A lone phenylalanine sits amid the aliphatic and polar side chains of a mostly helical site on the target, an anti-sigma factor antagonist from Bacillota. The binder is an 81-residue minibinder.

Target sequence: MAFEIHSKVEDNLKIFPAGELDIYQSENFKNEVLSLYKENPMDIVFDFENLEYIDSTGLGALIFIYKSVYENNKVKIENVKPNIKKLFTITKLDTMFMIGD

Starting binder sequence: SPSRMKRIKREFRERLQEIVDSSEDFEEFFRRALELLRNNPEYKSFELIVYAVLGALAIGNRELLEEHLDAVESVDFEEED

In silico complex, binder last:
Amino acid sequence: MAFEIHSKVEDNLKIFPAGELDIYQSENFKNEVLSLYKENPMDIVFDFENLEYIDSTGLGALIFIYKSVYENNKVKIENVKPNIKKLFTITKLDTMFMIGD
Amino acid sequence: SPSRMKRIKREFRERLQEIVDSSEDFEEFFRRALELLRNNPEYKSFELIVYAVLGALAIGNRELLEEHLDAVESVDFEEED
């Protein structure tokens, strides 16, 4: 599946990665999100409904984004699939990204 | 063996703590922690803890950092029994 990023600017900056976020995509994902944030400095909500896979480089990209944003705006991840949520729970990154049920 | 796994966990935690204590920023920590993983295949199972520690360092949360370091003891090794 091809990796894609969609976004919407509403009451927050919503970002919809789709497909697999891995070593081939993570740098572009990070740079695109930070560019969107620079243009729209508001709270970020990632919607992972269509994210099917993430590896350690993808987690690294998310942490970089969080570091760049957290002093001024909140970062939240929603709709995380169970297999992906396990990675966040094991690392306790679920608290950082406000991942719930 | 259980004693070997306990030794590997202790060694990894100590080496990761040293990197935390001696790195100037989270980017230096990240580079050095990944080098530690790359150079020591027996530490592969701890990779996610590296990212958890990086997250705690990014926001300066000392309590969370200690929690993640303590989580080394709970890591399941990938085995093919």
């Amino acid at each position: 599946m091809a990796f894609e990023i969609h976004s919407k600017v509403e009451d927050n900056l919503k970002i919809f990665p789709a497909g697999e976020l891995d070593i081939y995509q993570s740098e572009n994902f990070k740079n695109e999100v930070l560019s969107l944030y620079k243009e729209n400095p508001m709270d970020i909500v990632f919607d992972f409904e269509n994210l099917e896979y993430i590896d350690s480089t993808g987690l690294g990209a998310l942490i970089f984004i969080y570091k760049s944003v957290y002093e001024n705006n909140k970062v939240k991840i929603e709709n995380v699939k169970p297999n992906i949520k396990k990675l966040f729970t094991i690392t306790k990154l679920d608290t950082m990204f406000m991942i719930g049920d | 063996s259980p004693s070997r796994m306990k030794r590997i966990k202790r060694e990894f935690r100590e080496r990761l703590q040293e990197i935390v204590d001696s790195s100037e920023d989270f980017e230096e920590f990240f580079r050095r922690a990944l080098e530690l993983l790359r150079n020591n295949p027996e530490y592969k199972s701890f990779e996610l803890i590296v990212y958890a520690v990086l997250g705690a360092l990014a926001i300066g949360n000392r309590e969370l950092l200690e929690e993640h370091l303590d989580a080394v003891e709970s890591v399941d090794f990938e085995e093919e029994d």

All structures and binding effects described here are predicted by computation, and none has been measured in a laboratory. Each step mutates the best binder so far, called the reference, and is compared with it.

## Step 1: G55F

Problem: The starting design has no reliable placement on the target, so its contacts are unknown. What happens when G55F adds an aromatic ring to binder helix 3?

Solution: The variant ranks lower and is dropped. Its placement is also uncertain, so no contact explains the result.

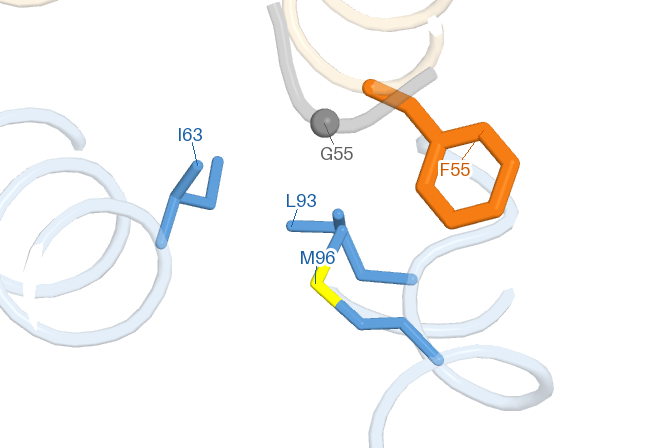
G55F is shown with the old residue in gray, the new side chain in orange and target Ile63, Leu93 and Met96 in blue. Each close-up shows one of several predicted models, with close polar atoms joined by dashes; the text follows the consensus of the predictions, so the two can differ.

## Step 2: Y51R+I59Y

Problem: Binder Tyr51 and Ile59 lie in helix 3, without known partners. How does Y51R+I59Y, bringing a positive charge to one and a ring to the other, fare?

Solution: The pair is predicted to be deleterious. Docking stays unresolved, and neither mutation can be singled out.

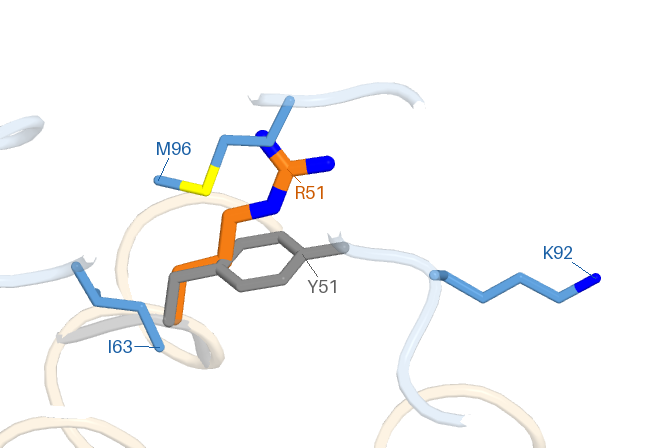
Y51R is shown with target Ile63, Lys92 and Met96, the old binder overlaid on the new pose.

## Step 3: A58E

Problem: What does A58E do by replacing a helix 3 methyl group, its contacts unknown, with an acidic side chain?

Solution: Predicted binding is weaker. No dependable pose emerges to show why.

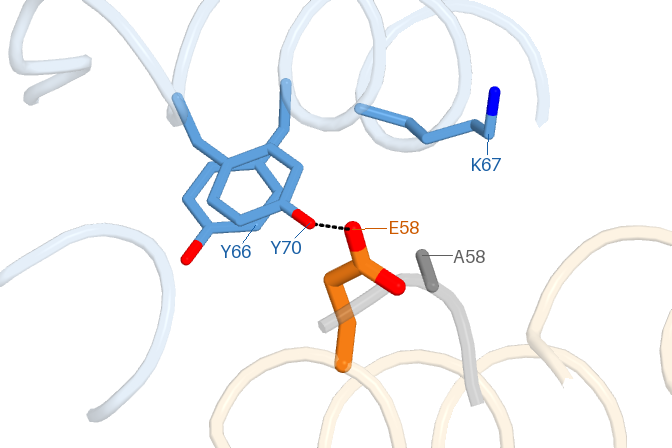
A58E is shown with target Tyr66, Lys67 and Tyr70.

## Step 4: S45N+L48D

Problem: Binder Ser45 and Leu48, early in helix 3, have no established contacts. How does S45N+L48D compare?

Solution: It ranks lower and still lacks a clear binding mode. Trading a hydrophobic leucine for a charge may be costly, but this step cannot separate the mutations.

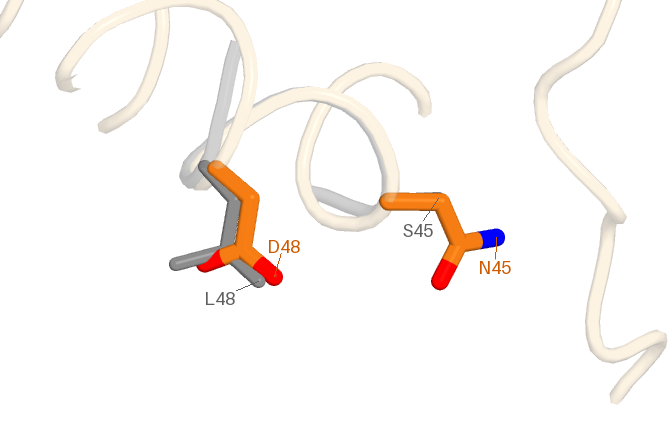
S45N+L48D is shown with the old binder overlaid on the new pose and no target residue close enough to draw.

## Step 5: A52S

Problem: A52S adds a hydroxyl to a helix 3 alanine with no assigned partner. What follows?

Solution: The mutation is predicted to be neutral and is not kept. Binder Ser52 does rest against target Thr91 and hydrogen bonds to its backbone. The bond may only repay the cost of taking the hydroxyl out of water.

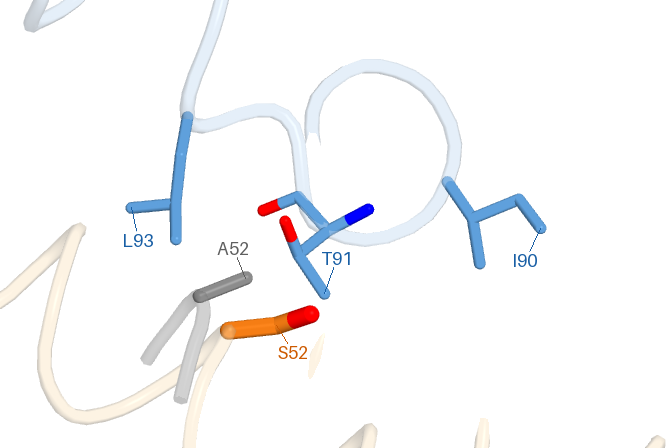
A52S is shown with target Ile90, Thr91 and Leu93.

## Step 6: A52D

Problem: What if the same binder alanine receives a carboxylate, through A52D?

Solution: This variant is predicted to bind more weakly, and its position on the target is uncertain. Since serine is tolerated, aspartate's charge or extra size is a plausible cause.

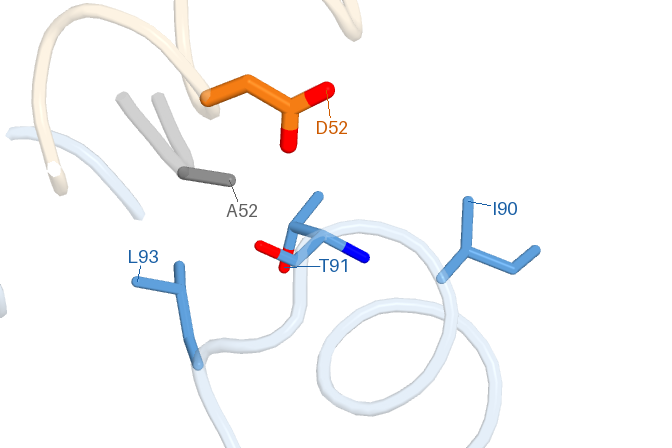
A52D is shown with target Ile90, Thr91 and Leu93.

## Step 7: L48N

Problem: L48N exchanges binder Leu48, its partners still undefined, for an uncharged amide of similar size. How does it rank?

Solution: It ranks below the reference. There are no trustworthy contacts to inspect, though the similar size suggests that polarity is the difficulty.

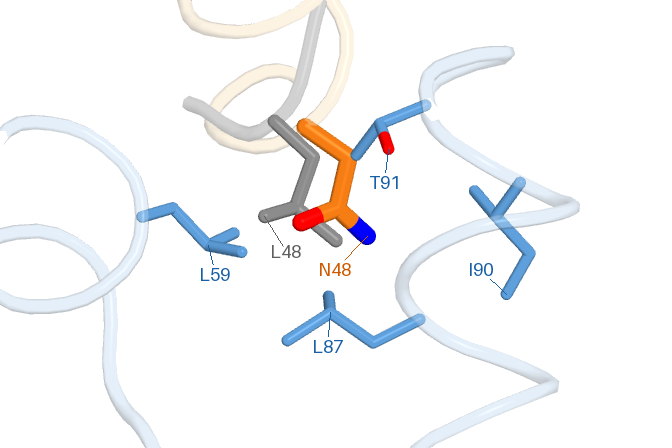
L48N is shown with target Leu59, Leu87, Ile90 and Thr91.

## Step 8: L48V+A58Q

Problem: The reference remains the starting design, with its unknown contacts. What comes of L48V+A58Q, which shortens one helix 3 side chain and makes another longer and polar?

Solution: Together the mutations are predicted to destabilize the complex. The pose is unsettled, and the share of each is unknown.

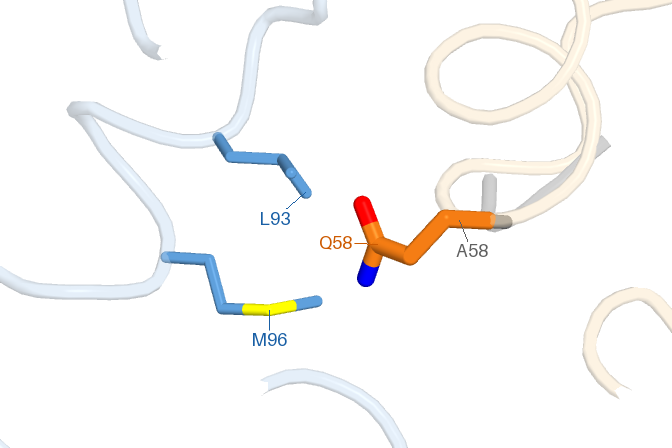
A58Q is shown with target Leu93 and Met96, the old binder overlaid on the new pose.

## Step 9: F30Y+Y51Q

Problem: Neither binder Phe30, in helix 2, nor Tyr51, in helix 3, has defined contacts. F30Y+Y51Q adds a hydroxyl to the first and replaces the ring of the second with a flexible amide. What is the effect?

Solution: The variant is predicted to bind far more tightly and becomes the reference, carrying both mutations forward. It adopts a defined pose, with binder Tyr30 against target Gly60 and Phe64. Binder Gln51 touches target Ser56 and Leu59 and hydrogen bonds to the backbone of Ser56 and Gly60.

Having no side chain, a glycine leaves its stretch of helix open to close approach. Target Gly60 may therefore suit both a ring lying nearby and a slim amide reaching the backbone. Neither mutation is tested alone, so the credit belongs to the pair.

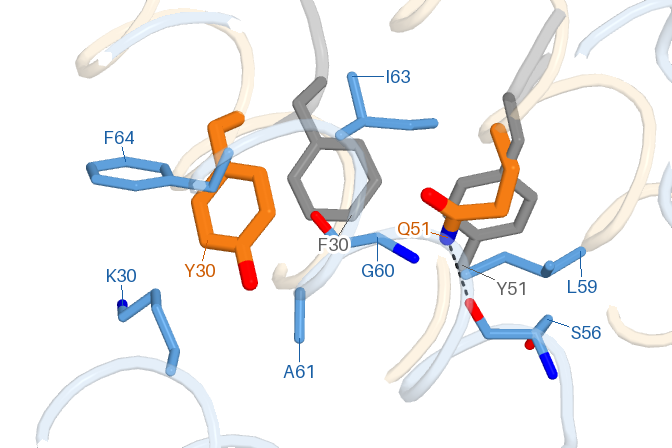
F30Y+Y51Q is shown with target residues including Ser56, Leu59, Gly60 and Phe64.

## Step 10: F26M

Problem: Binder Phe26, in helix 2, contacts target Ile63, Phe64 and Lys67. How does F26M, replacing its rigid ring with a flexible thioether chain, change the ranking?

Solution: The design ranks far higher and becomes the new reference. Met26 keeps target Phe64 and Lys67 as partners but gives up Ile63, while binder Leu54 gains contact with Phe64. Binder Leu48 loses target Leu87, and binder Gln51 loses its hydrogen bond to Gly60.

Methionine may let neighboring side chains settle better around target Phe64. With these losses alongside the gain, however, the contacts do not fully explain so large an improvement.

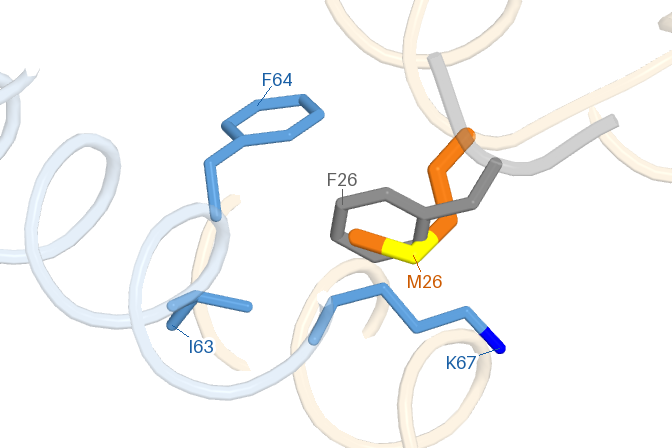
F26M is shown with target Ile63, Phe64 and Lys67.

## Step 11: S3L

Problem: Binder Ser3, in helix 1, makes no lasting contact with the target. What does the hydrophobic replacement S3L do?

Solution: Predicted binding is essentially unchanged, and the reference stays. Leu3 finds no steady partner either, probably because it lies outside the interface.

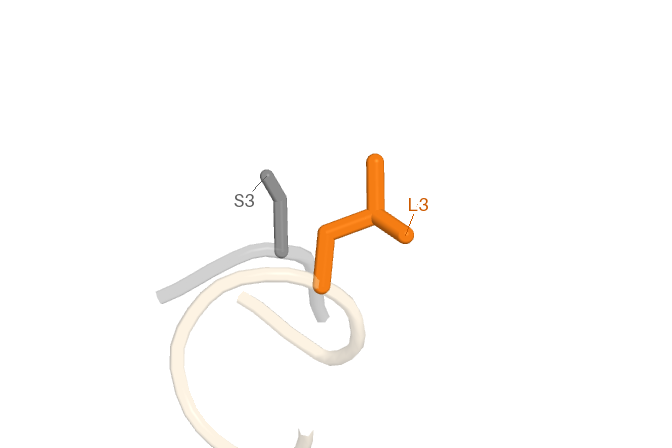
S3L is shown with no target residue near enough to draw.

## Step 12: A58L

Problem: Binder Ala58 touches target Lys67 and hydrogen bonds to it through its own backbone. How does the larger side chain of A58L fare?

Solution: It ranks about level and is not adopted. Leu58 meets target Tyr66, Lys67 and Met96 but lacks the hydrogen bond. Binder Glu27 gains a salt bridge to Lys67 and binder Leu48 reaches target Ser56 and Leu87, while binder Ile59 loses Tyr66. The gains and losses plausibly cancel.

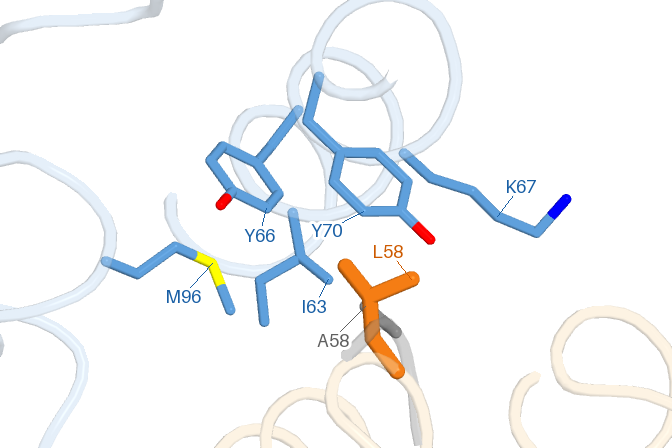
A58L is shown with target Ile63, Tyr66, Lys67, Tyr70 and Met96.

## Step 13: G55S

Problem: Binder Gly55 only grazes target Ile63, Leu93 and Met96. What happens when G55S supplies a small polar side chain?

Solution: The predicted effect is neutral, so glycine stays. Ser55 sits against target Ile63 and Met96, and binder Leu48 adds contacts with target Ser56 and Leu87. Closer packing may be offset by placing a hydroxyl among nonpolar groups.

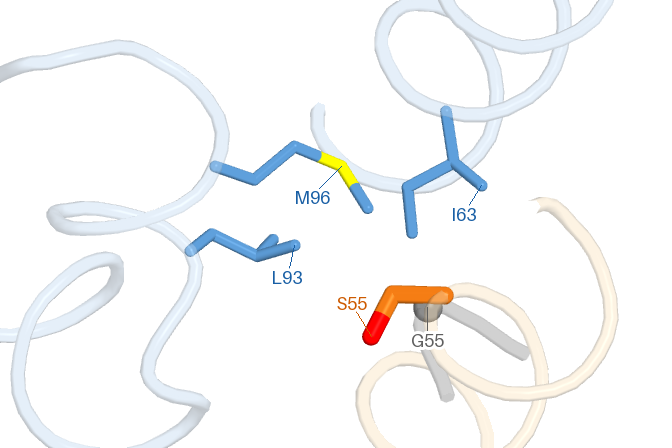
G55S is shown with target Ile63, Leu93 and Met96.

## Step 14: Q51A+G55W

Problem: Binder Gln51 lies against target Ser56 and Leu59, and Gly55, a helical turn away, skims target Ile63, Leu93 and Met96. What results when Q51A+G55W shrinks the first and enlarges the second?

Solution: The variant is predicted to bind more weakly and is set aside. Trp55 spreads across target Ile63, Tyr66, Lys92, Leu93, Met96 and Phe97, hydrogen bonding to the Lys92 backbone. Binder His68 gains packing and a hydrogen bond at target Thr91, and binder Leu48 reaches target Leu87. Yet Ala51 retains only Leu59, and binder Tyr30 and Ala58 lose target Gly60 and Lys67, respectively.

The bulky ring may wedge the binder out of its earlier fit, which would agree with G55F, although Q51A could also contribute.

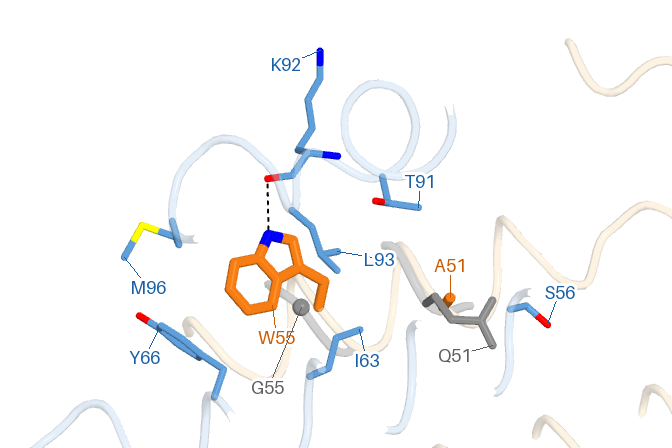
Q51A+G55W is shown with target Ser56, Ile63, Tyr66, Thr91, Lys92, Leu93 and Met96.

## Step 15: L48D

Problem: In the reference, binder Leu48 leans on target Thr91. What does L48D do by itself?

Solution: It is predicted to be strongly deleterious, and the binder no longer has a reliable pose. Covering a carboxylate with no compensating charge is a likely penalty. Together with L48N, this suggests that the position needs a nonpolar side chain.

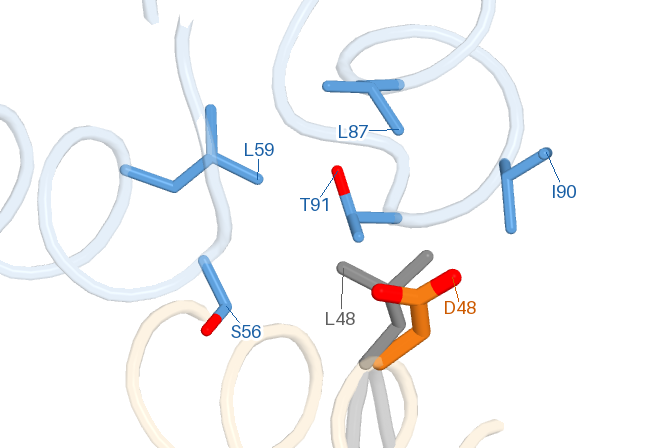
L48D is shown with target Ser56, Leu59, Leu87, Ile90 and Thr91, the variant overlaid on the reference pose.

## Step 16: A58Q+L64A

Problem: Binder Ala58 engages target Lys67, while binder Leu64, in helix 4, contacts target Lys92. How does A58Q+L64A compare?

Solution: It ranks far lower, and the docking becomes uncertain. Glutamine may fit poorly where alanine and leucine are accepted, and shortening Leu64 may remove support from the hydrocarbon stem of Lys92. Either or both could be responsible.

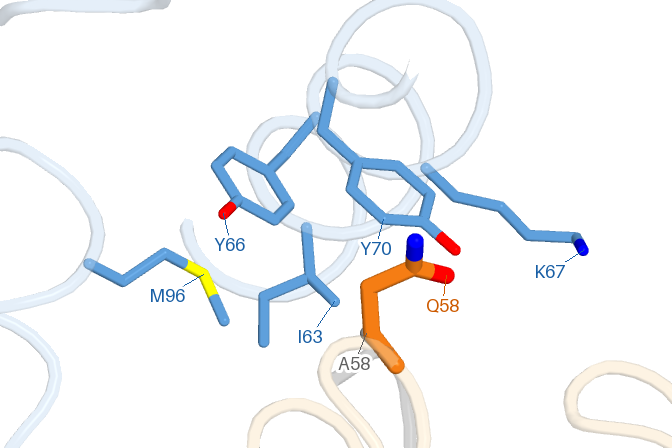
A58Q is shown with target Ile63, Tyr66, Lys67, Tyr70 and Met96.

## Step 17: L48V+Q51P

Problem: Binder Leu48 touches target Thr91, and binder Gln51 touches target Ser56 and Leu59. What is the effect of L48V+Q51P, which puts valine and proline into helix 3?

Solution: The pair is predicted to be neutral, leaving the reference in place. Val48 shifts to target Ile90, and Pro51 keeps Ser56 and Leu59. Binder His68 now touches target Thr91 and bonds to its backbone, while binder Glu47 loses its hydrogen bond to Ser56 and binder Ala58 its packing against target Lys67.

Proline often disrupts helices, but preserved nonpolar contact may compensate here. The glutamine amide appears dispensable, at least in this combination.

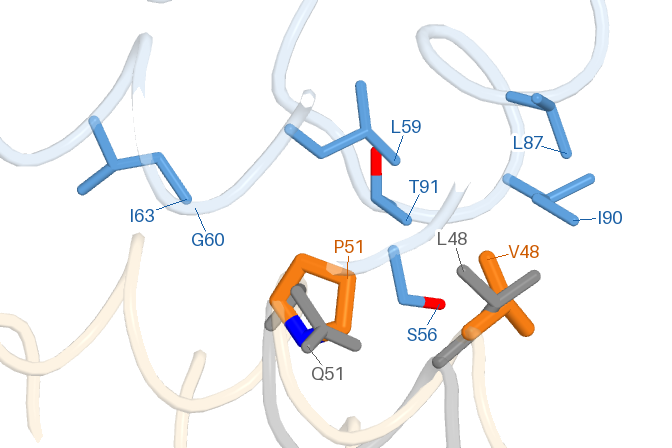
L48V+Q51P is shown with target Ser56, Leu59, Gly60, Ile63, Leu87, Ile90 and Thr91.

## What the target wants

The best design is the reference from step 10. It carries F26M+F30Y+Y51Q, ranks far above the start and has a confidently predicted interface.

Final binder sequence: SPSRMKRIKREFRERLQEIVDSSEDMEEFYRRALELLRNNPEYKSFELIVQAVLGALAIGNRELLEEHLDAVESVDFEEED

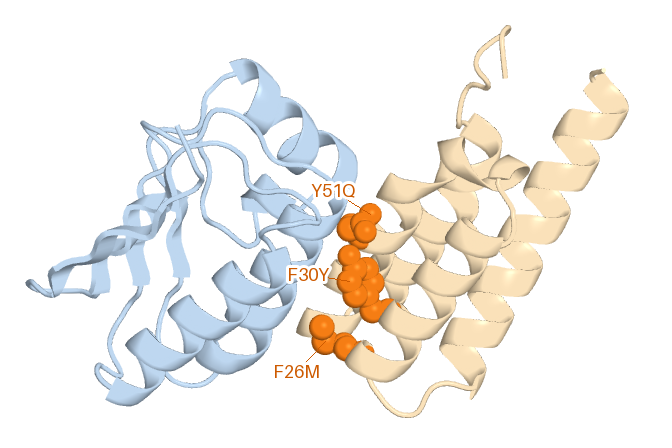
The final complex is shown with the target in pale blue, the binder in pale orange and the side chains changed by F26M+F30Y+Y51Q as orange spheres.

The predictions favor surrounding target Phe64 with binder Met26, Tyr30 and Leu54, with flexible methionine clearly preferred to phenylalanine at 26. They favor Tyr30 together with a side chain smaller than tyrosine at 51, facing target Ser56 and Leu59: glutamine serves, as does proline alongside Val48.

Near target Thr91, they favor a nonpolar residue at binder position 48 and a small, uncharged one at 52. Glycine or serine suits binder position 55, and alanine or leucine suits 58, beside target Lys67. Binder Glu47 hydrogen bonds to target Ser56, binder Ile59 meets target Tyr66, and binder Leu64 and His68 meet target Lys92, though none of these is mutated alone.

The predictions disfavor aspartate or asparagine at binder position 48, acidic residues at 52 and 58, and large rings at 55. Glutamine at 58 is also suspect, though it appears only in pairs. Added contacts alone do not ensure tighter predicted binding, especially when they displace existing ones.